# A nanobody against a bacterial acyl-CoA dehydrogenase family protein

The binder covered a largely helical surface of a bacterial acyl-CoA dehydrogenase family protein, together with its N-terminal tail and a glycine-rich loop region. Nonpolar side chains lay along this surface among charged and polar ones.

Target sequence: MLPVPKNDLETYQQIQTMARKFADEVIRPVAEKLDHDESFPSDIYQKMGELGLFGITVPDTLGGVGLDSYAYAIVMEELSRGYASIADQCGLVELIGTLLTRYGTPEQQRSWIPEVVSARKKVAYCI

Starting nanobody: QVQLVESGGGLVQAGGSLRLSCAASESILSFFTMGWFRQAPGPEREFVATISAIGRTTYYRNSVKGRFTISRDNAKNTVYLQMNNMKPEDTAVYYCAAVPFLRGFSPDSYVYWGQGTQVTVSS

This is the structural model for those sequences.
Amino acid sequence: MLPVPKNDLETYQQIQTMARKFADEVIRPVAEKLDHDESFPSDIYQKMGELGLFGITVPDTLGGVGLDSYAYAIVMEELSRGYASIADQCGLVELIGTLLTRYGTPEQQRSWIPEVVSARKKVAYCI
Amino acid sequence: QVQLVESGGGLVQAGGSLRLSCAASESILSFFTMGWFRQAPGPEREFVATISAIGRTTYYRNSVKGRFTISRDNAKNTVYLQMNNMKPEDTAVYYCAAVPFLRGFSPDSYVYWGQGTQVTVSS
Repeated sequence: MLPVPKNDLETYQQIQTMARKFADEVIRPVAEKLDHDESFPSDIYQKMGELGLFGITVPDTLGGVGLDSYAYAIVMEELSRGYASIADQCGLVELIGTLLTRYGTPEQQRSWIPEVVSARKKVAYCI
Repeated sequence: QVQLVESGGGLVQAGGSLRLSCAASESILSFFTMGWFRQAPGPEREFVATISAIGRTTYYRNSVKGRFTISRDNAKNTVYLQMNNMKPEDTAVYYCAAVPFLRGFSPDSYVYWGQGTQVTVSS
């Protein structure tokens, strides 16, 4: 594992800077197309999974990012500046990850959490 | 889906300099913390240097501090390791590694690795 600062003020500032950069550089350039398509573009969904934007507060022992609610709030605020539907998707995956963490059986957790946080499975209206 | 390719390795005399490059296949490299690792004969890869995604924070292994400099050029999607005043103990295969910015705070973070480039320092 590379040495990276943990949850402190500098770390939260770095999270904000990078989430804002993603919103500005990846999301906003395609926001007009997203309005027309009514669907979440698959490449952005996959990038979000690769960058750890799904399952931010889900424990890393279950396949999540393992950060705190303050980090999640920062990410949600910055993604919303790019396009609200993408922030909504981040929140939906976070909710489902949290429900599986709190209420899922070990088998449900093993079967679902890695798939949804990595974006190998898309989350929609199935729960 | 991030692919990393190292270059710039080779043979150098003790006290000499060498510059390694790590080119990435995706333009999103600026969302990754980047690092250099090395492996001498033996099973363990050892940390050498890391640079944050925004490029403002660097960390170095103590034995290379002051001799090696990590940098990044996000426009070229490339990370560099400038190695000065090289010593025979720097001989190793050098690997470029990437970890997603948010995943870099987790012990079980994803890491993308290059194939490695050989660096040999003769005395």

All structures and changes in binding described here were computed, and none was checked by experiment. Residues are numbered sequentially along each chain, without an antibody numbering scheme. Swaps always refer to the binder, and each design was built from the running best and compared with it.

## CDR3 and CDR1 on the helical face

Arg103→Tyr, in CDR3, ranked far worse than the starting nanobody. Arginine had rested against target Gly52, whereas the tyrosine variant could not be placed reliably. A rigid ring may be a poor substitute for a long, flexible chain at this spot.

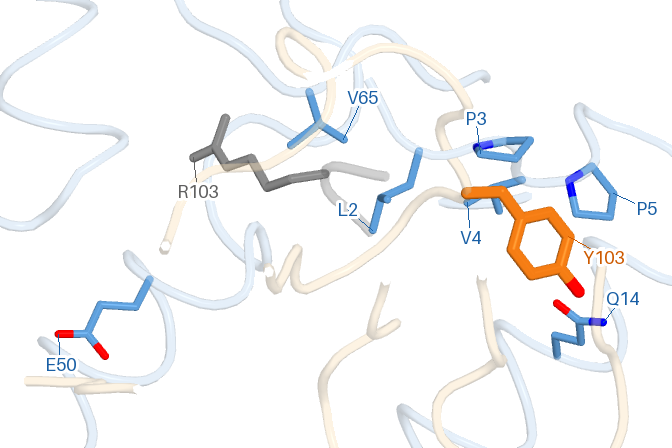
Arg103→Tyr overlaid on the earlier pose near target Glu50 and Val65, with the old side chain gray, the new one orange and target residues blue. Each close-up shows one of several predicted models, with close polar atoms joined by dashes; the discussion ignores those that don't recur across predictions.

Ser30→Phe, in CDR1, left the ranking about the same. Serine had only grazed target Met18 and Lys21, and the ring settled against Lys21. The pose shifted, bringing CDR2 contacts with target Gln13 and Gln14 but costing others with Met18 and Val26. These changes may have cancelled out, and serine stayed.

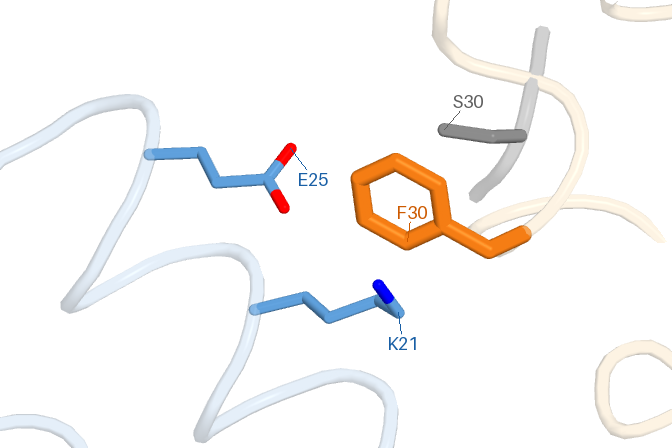
Ser30→Phe with target Lys21 and Glu25.

With Leu102→Gly, the design underperformed in silico. This CDR3 leucine had nestled against target Ile15, Gly52 and Leu53, and without it no dependable binding mode emerged. Glycine presumably gave up nonpolar burial while also loosening the loop.

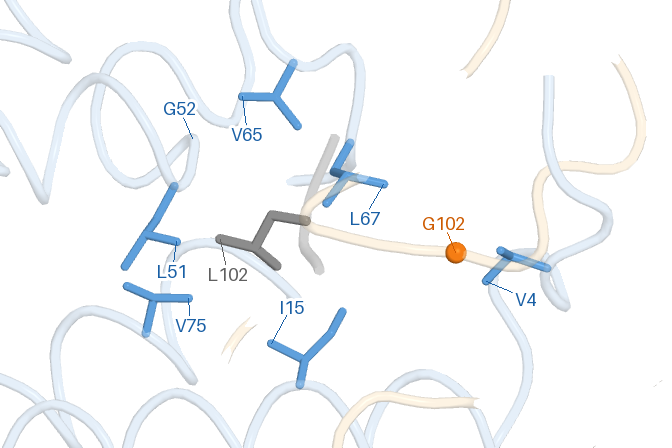
Leu102→Gly overlaid on the earlier pose among target Ile15, Leu51, Gly52 and Leu67.

Pro107→Leu strengthened the modelled interaction and gave a new running best. Proline, in CDR3, had scarcely reached target Asp60, while leucine met Met1 and Leu2 of the target's tail. Binder Phe105 moved from target Pro5 to Lys6, and binder Ser106 lost its hydrogen bond to target Asp60. Added nonpolar contact or a freer backbone may have outweighed that loss.

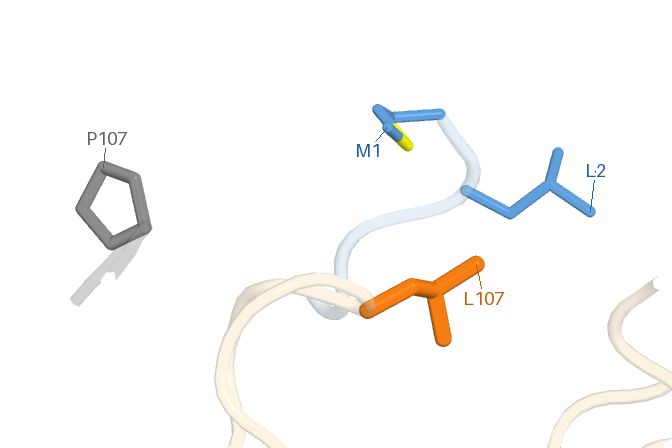
Pro107→Leu with target Met1 and Leu2, the old binder overlaid on the new pose.

Phe31→Leu + Tyr59→Pro ranked far worse. In CDR1, leucine kept the ring's contacts with target Met18, Lys21 and Phe22 but fell short of Val26 and Leu51. In CDR2, proline lost the tyrosine's contact with target Leu2, and nearby Thr57 no longer hydrogen-bonded to target Glu10. Both swaps removed aromatic surface, so either could have been responsible.

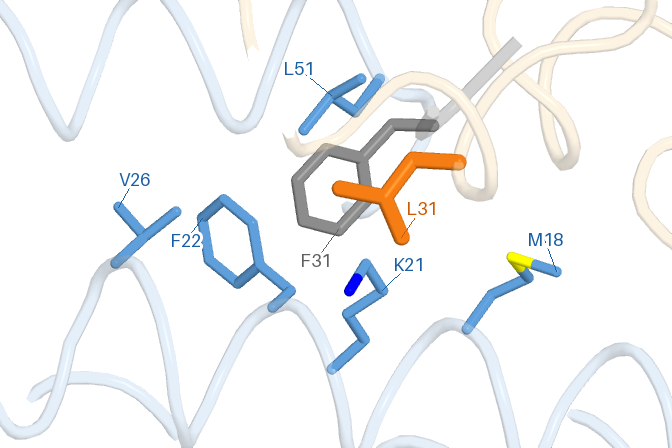
Phe31→Leu with target Met18, Lys21, Phe22, Val26 and Leu51.

Phe31→Tyr + Pro100→Gly outperformed the running best in silico, and both swaps were carried forward. Tyrosine preserved the phenylalanine's contacts and added hydrogen bonds to target Glu25 and the backbone of Lys21, as suits a nonpolar patch with a polar rim.

In CDR3, glycine gave up most of the proline's contact with target Glu50 and Leu51, while binder Leu102 gained a main-chain hydrogen bond to Leu51. Binder Leu107 also drew away from target Leu2. The hydroxyl, a relaxed loop or both could explain the gain.

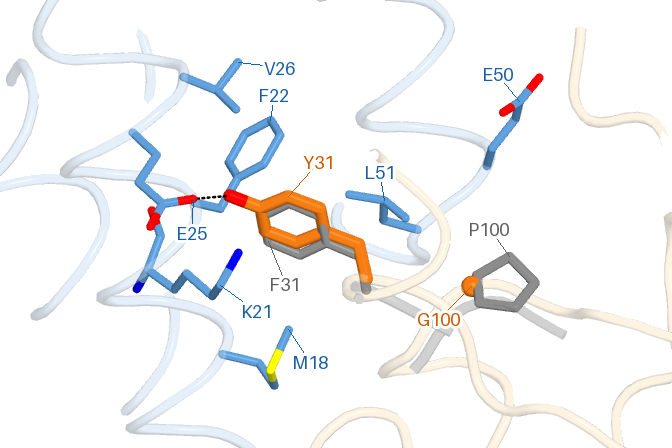
Phe31→Tyr + Pro100→Gly with target Lys21, Phe22, Glu25, Glu50 and Leu51.

## The CDR3 loop and its neighbours

Tyr59→Pro + Arg103→Met made little difference to the ranking and was not kept. Proline touched target Pro3 as tyrosine had. Methionine maintained the contact with target Gly52 and extended it to Val65, while binder Gly100 formed a backbone hydrogen bond with target Glu50.

This suggested that length and flexibility mattered more than charge at position 103. It also cast suspicion on Phe31→Leu in the earlier pairing with Tyr59→Pro, although the background had since changed.

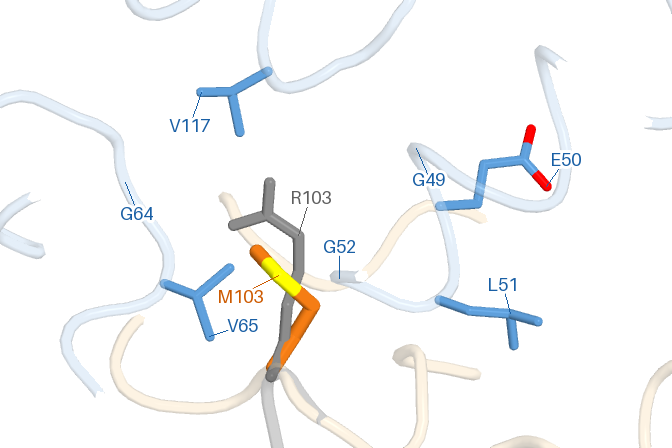
Arg103→Met with target Gly49, Gly52 and Val65.

The modelled interaction became much weaker with Phe101→Leu + Phe105→Lys. Phe101 had lain against target Met18 and Leu51. Leucine contacted Ile15, Met18 and Gly52 and made a backbone hydrogen bond to Leu51, while lysine traded the other ring's contact with target Pro5 for Val4. CDR2 lost contacts with target Gln14 and Met18, so removing the rings may have unseated the neighbouring loop.

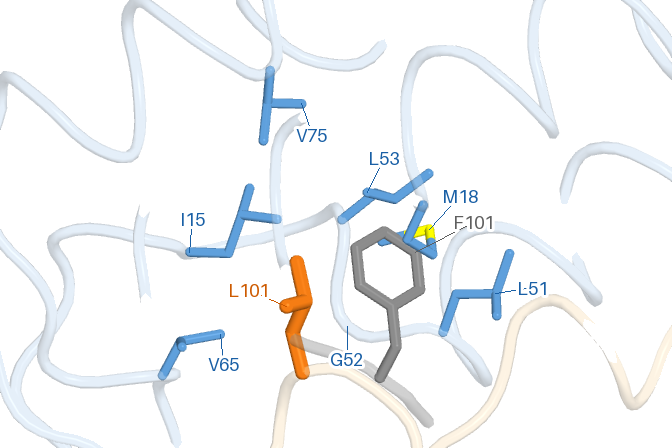
Phe101→Leu with target Ile15, Met18, Leu51 and Gly52.

Phe101→Ser + Leu102→Val also ranked far worse, and the complex could not be modelled with confidence. Alongside Phe101, Leu102 had by then filled a pocket lined by target Ile15, Gly52, Leu53, Ile56, Leu67 and Val75. Polar serine and shorter valine probably left this nonpolar region underfilled, though their effects could not be separated.

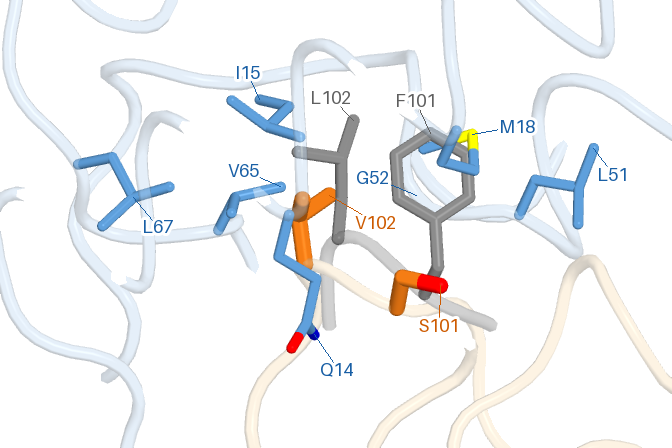
Phe101→Ser + Leu102→Val with target Ile15, Met18, Leu51 and Leu67.

Gly100→Met + Leu107→Val underperformed badly in silico. Glycine had only brushed target Glu50 and Leu51, as leucine had Leu2, and the variant had no trustworthy pose. Such light contacts did not explain the result, although either swap might have distorted CDR3.

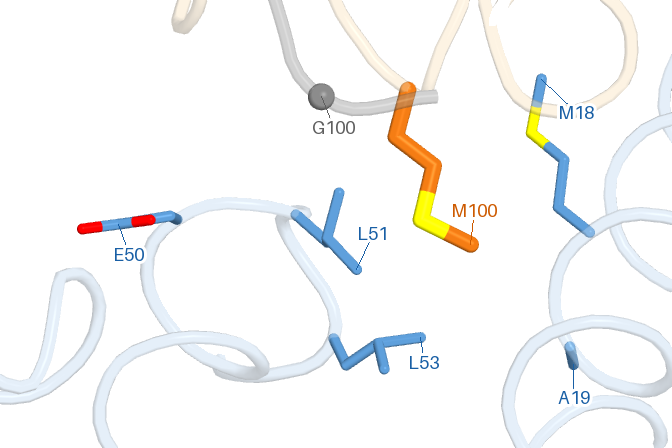
Gly100→Met with target Met18, Glu50 and Leu51.

Asp108→Glu left the modelled interaction essentially unchanged, and aspartate was retained. Neither side chain held a lasting contact with the target from this CDR3 position, so lengthening the acid apparently had little to alter.

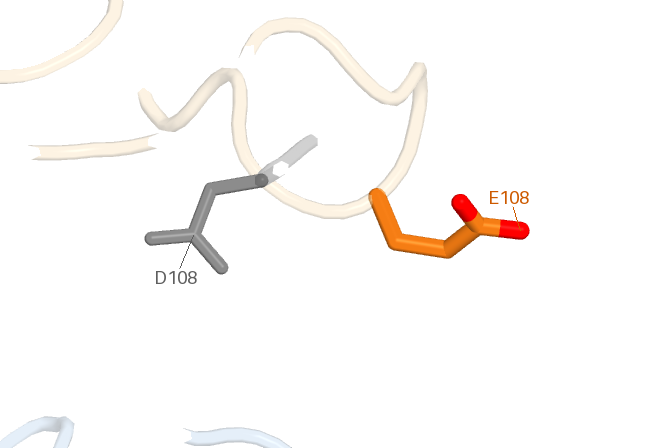
Asp108→Glu, the old binder overlaid on the new pose, with no target residue close enough to draw.

## Contacts around target Met18 and Leu51

Tyr31→Val greatly weakened the modelled interaction. Valine still touched target Lys21, Phe22 and Leu51, but lost Met18, Val26 and the tyrosine's hydrogen bonds. Binder Ile28 picked up target Val26, evidently without making up the difference. Together with the leucine variant, this pointed to a need for an aromatic ring broad enough to span the patch.

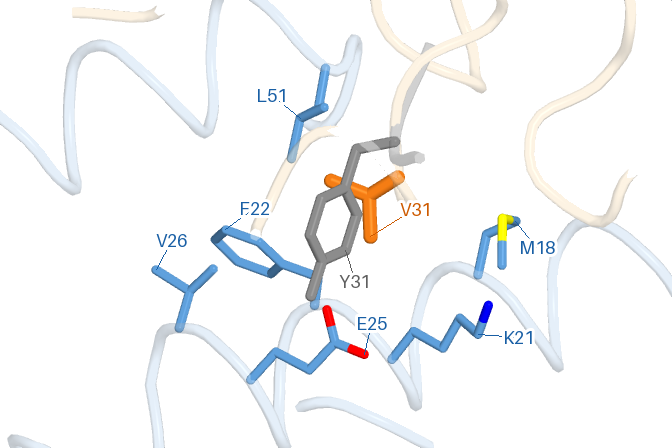
Tyr31→Val with target Met18, Lys21, Phe22, Glu25 and Val26.

Gly100→Ser ranked far worse. Serine came closer to target Leu51 than glycine had and hydrogen-bonded to its backbone. However, binder Tyr31 lost its contact with target Val26 and its bond to Lys21, and binder Thr57 lost its bond to target Gln14. The new local interaction may have pulled the wider interface out of register. Because proline had been workable here, side-chain size alone was an unlikely explanation.

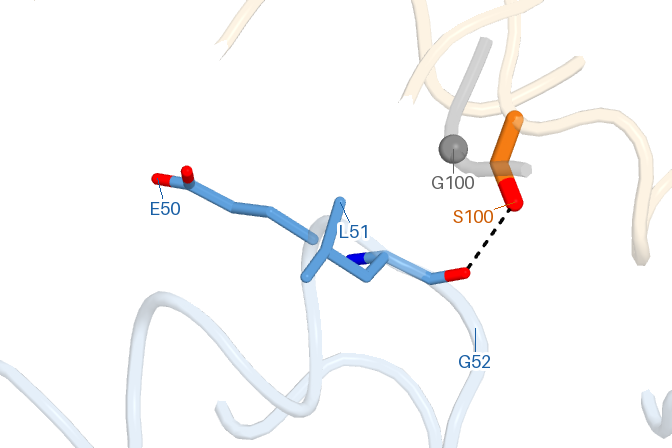
Gly100→Ser with target Glu50, Leu51 and Gly52.

Phe101→Leu + Tyr110→Phe underperformed by a wide margin in silico and yielded no reliable placement. Phe101 had covered target Met18 and Leu51, whereas Tyr110, further along CDR3, had only skimmed target Leu2. The loss of the ring at 101 seemed the likelier cause, given the earlier designs lacking it, but it was never tested alone.

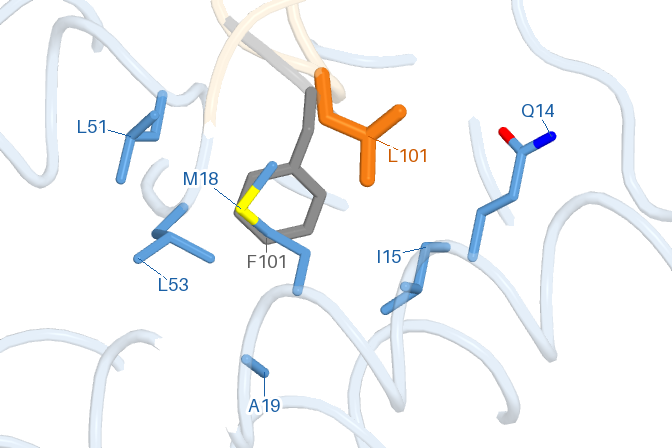
Phe101→Leu with target Ile15, Met18, Ala19 and Leu51.

## The polar rim

Ser30→Lys + Ile54→Thr ranked better and became the running best. Serine had hydrogen-bonded to target Lys21, and lysine instead formed a salt bridge with Glu25. In CDR2, threonine kept the isoleucine's contacts with target Gln14, Thr17 and Met18 and added a hydrogen bond to Gln14.

Binder Gly100 gained a backbone bond to target Glu50, while binder Tyr31 lost its bond to target Lys21. Both new side chains matched polar partners, and neither could be credited alone.

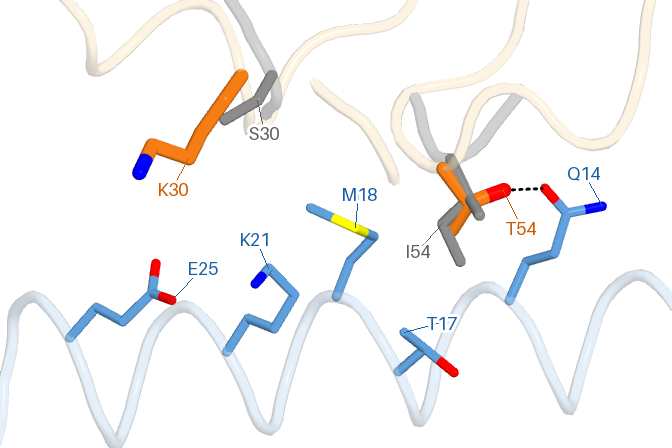
Ser30→Lys + Ile54→Thr with target Gln14, Thr17, Met18, Lys21 and Glu25.

Arg103→Ser made the modelled interaction far weaker and was discarded. Arginine had lain against target Gly52 and hydrogen-bonded to the backbone of Gly49, while the serine variant's position was uncertain. Serine was probably too short to cover this site, consistent with the tolerance of methionine.

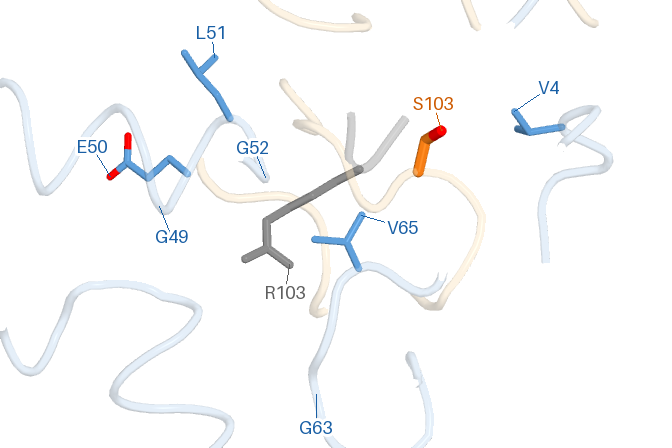
Arg103→Ser overlaid on the earlier pose near target Gly49, Gly52 and Val65.

## The resulting interface

The best design overall carried Ser30→Lys + Phe31→Tyr + Ile54→Thr + Pro100→Gly + Pro107→Leu. It ranked far better than the starting nanobody, and its interface was predicted with confidence.

Final nanobody: QVQLVESGGGLVQAGGSLRLSCAASESILKYFTMGWFRQAPGPEREFVATISATGRTTYYRNSVKGRFTISRDNAKNTVYLQMNNMKPEDTAVYYCAAVGFLRGFSLDSYVYWGQGTQVTVSS

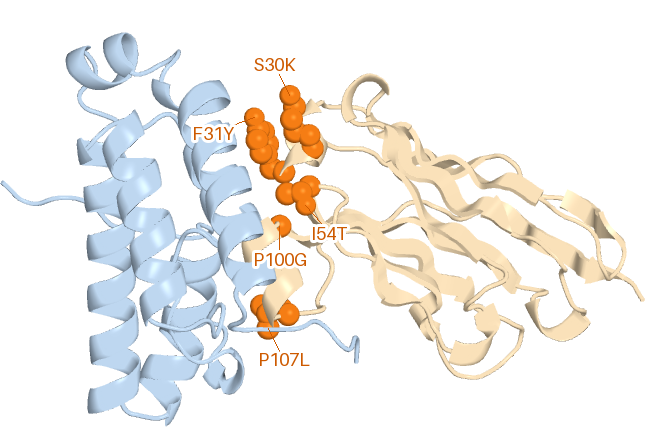
The final complex, with the target pale blue, the binder pale orange and side chains that differ from the start shown as orange spheres.

## What the target's surface favored

The predictions favored a nonpolar core built on binder positions 31, 101 and 102. Position 31 called for an aromatic ring across target Met18, Phe22, Val26 and Leu51, with tyrosine also reaching Glu25. Leucine suited position 102, in the pocket around target Ile15, Leu53 and Val75. Phenylalanine appeared preferable at 101, over target Met18 and Leu51, though it was only replaced in paired swaps.

Around this core, the models favored a long, flexible residue at 103 against target Gly52 and, as a pair, lysine at 30 facing Glu25 and threonine at 54 facing Gln14. Glycine at 100 allowed main-chain bonding to target Glu50. Leucine was preferred to proline at 107, although its contact had moved to target Asp60 by the end.

The predictions argued against shrinking the core side chains, placing tyrosine or serine at 103, or replacing Gly100 with serine, whose added hydrogen bond came at the expense of contacts elsewhere.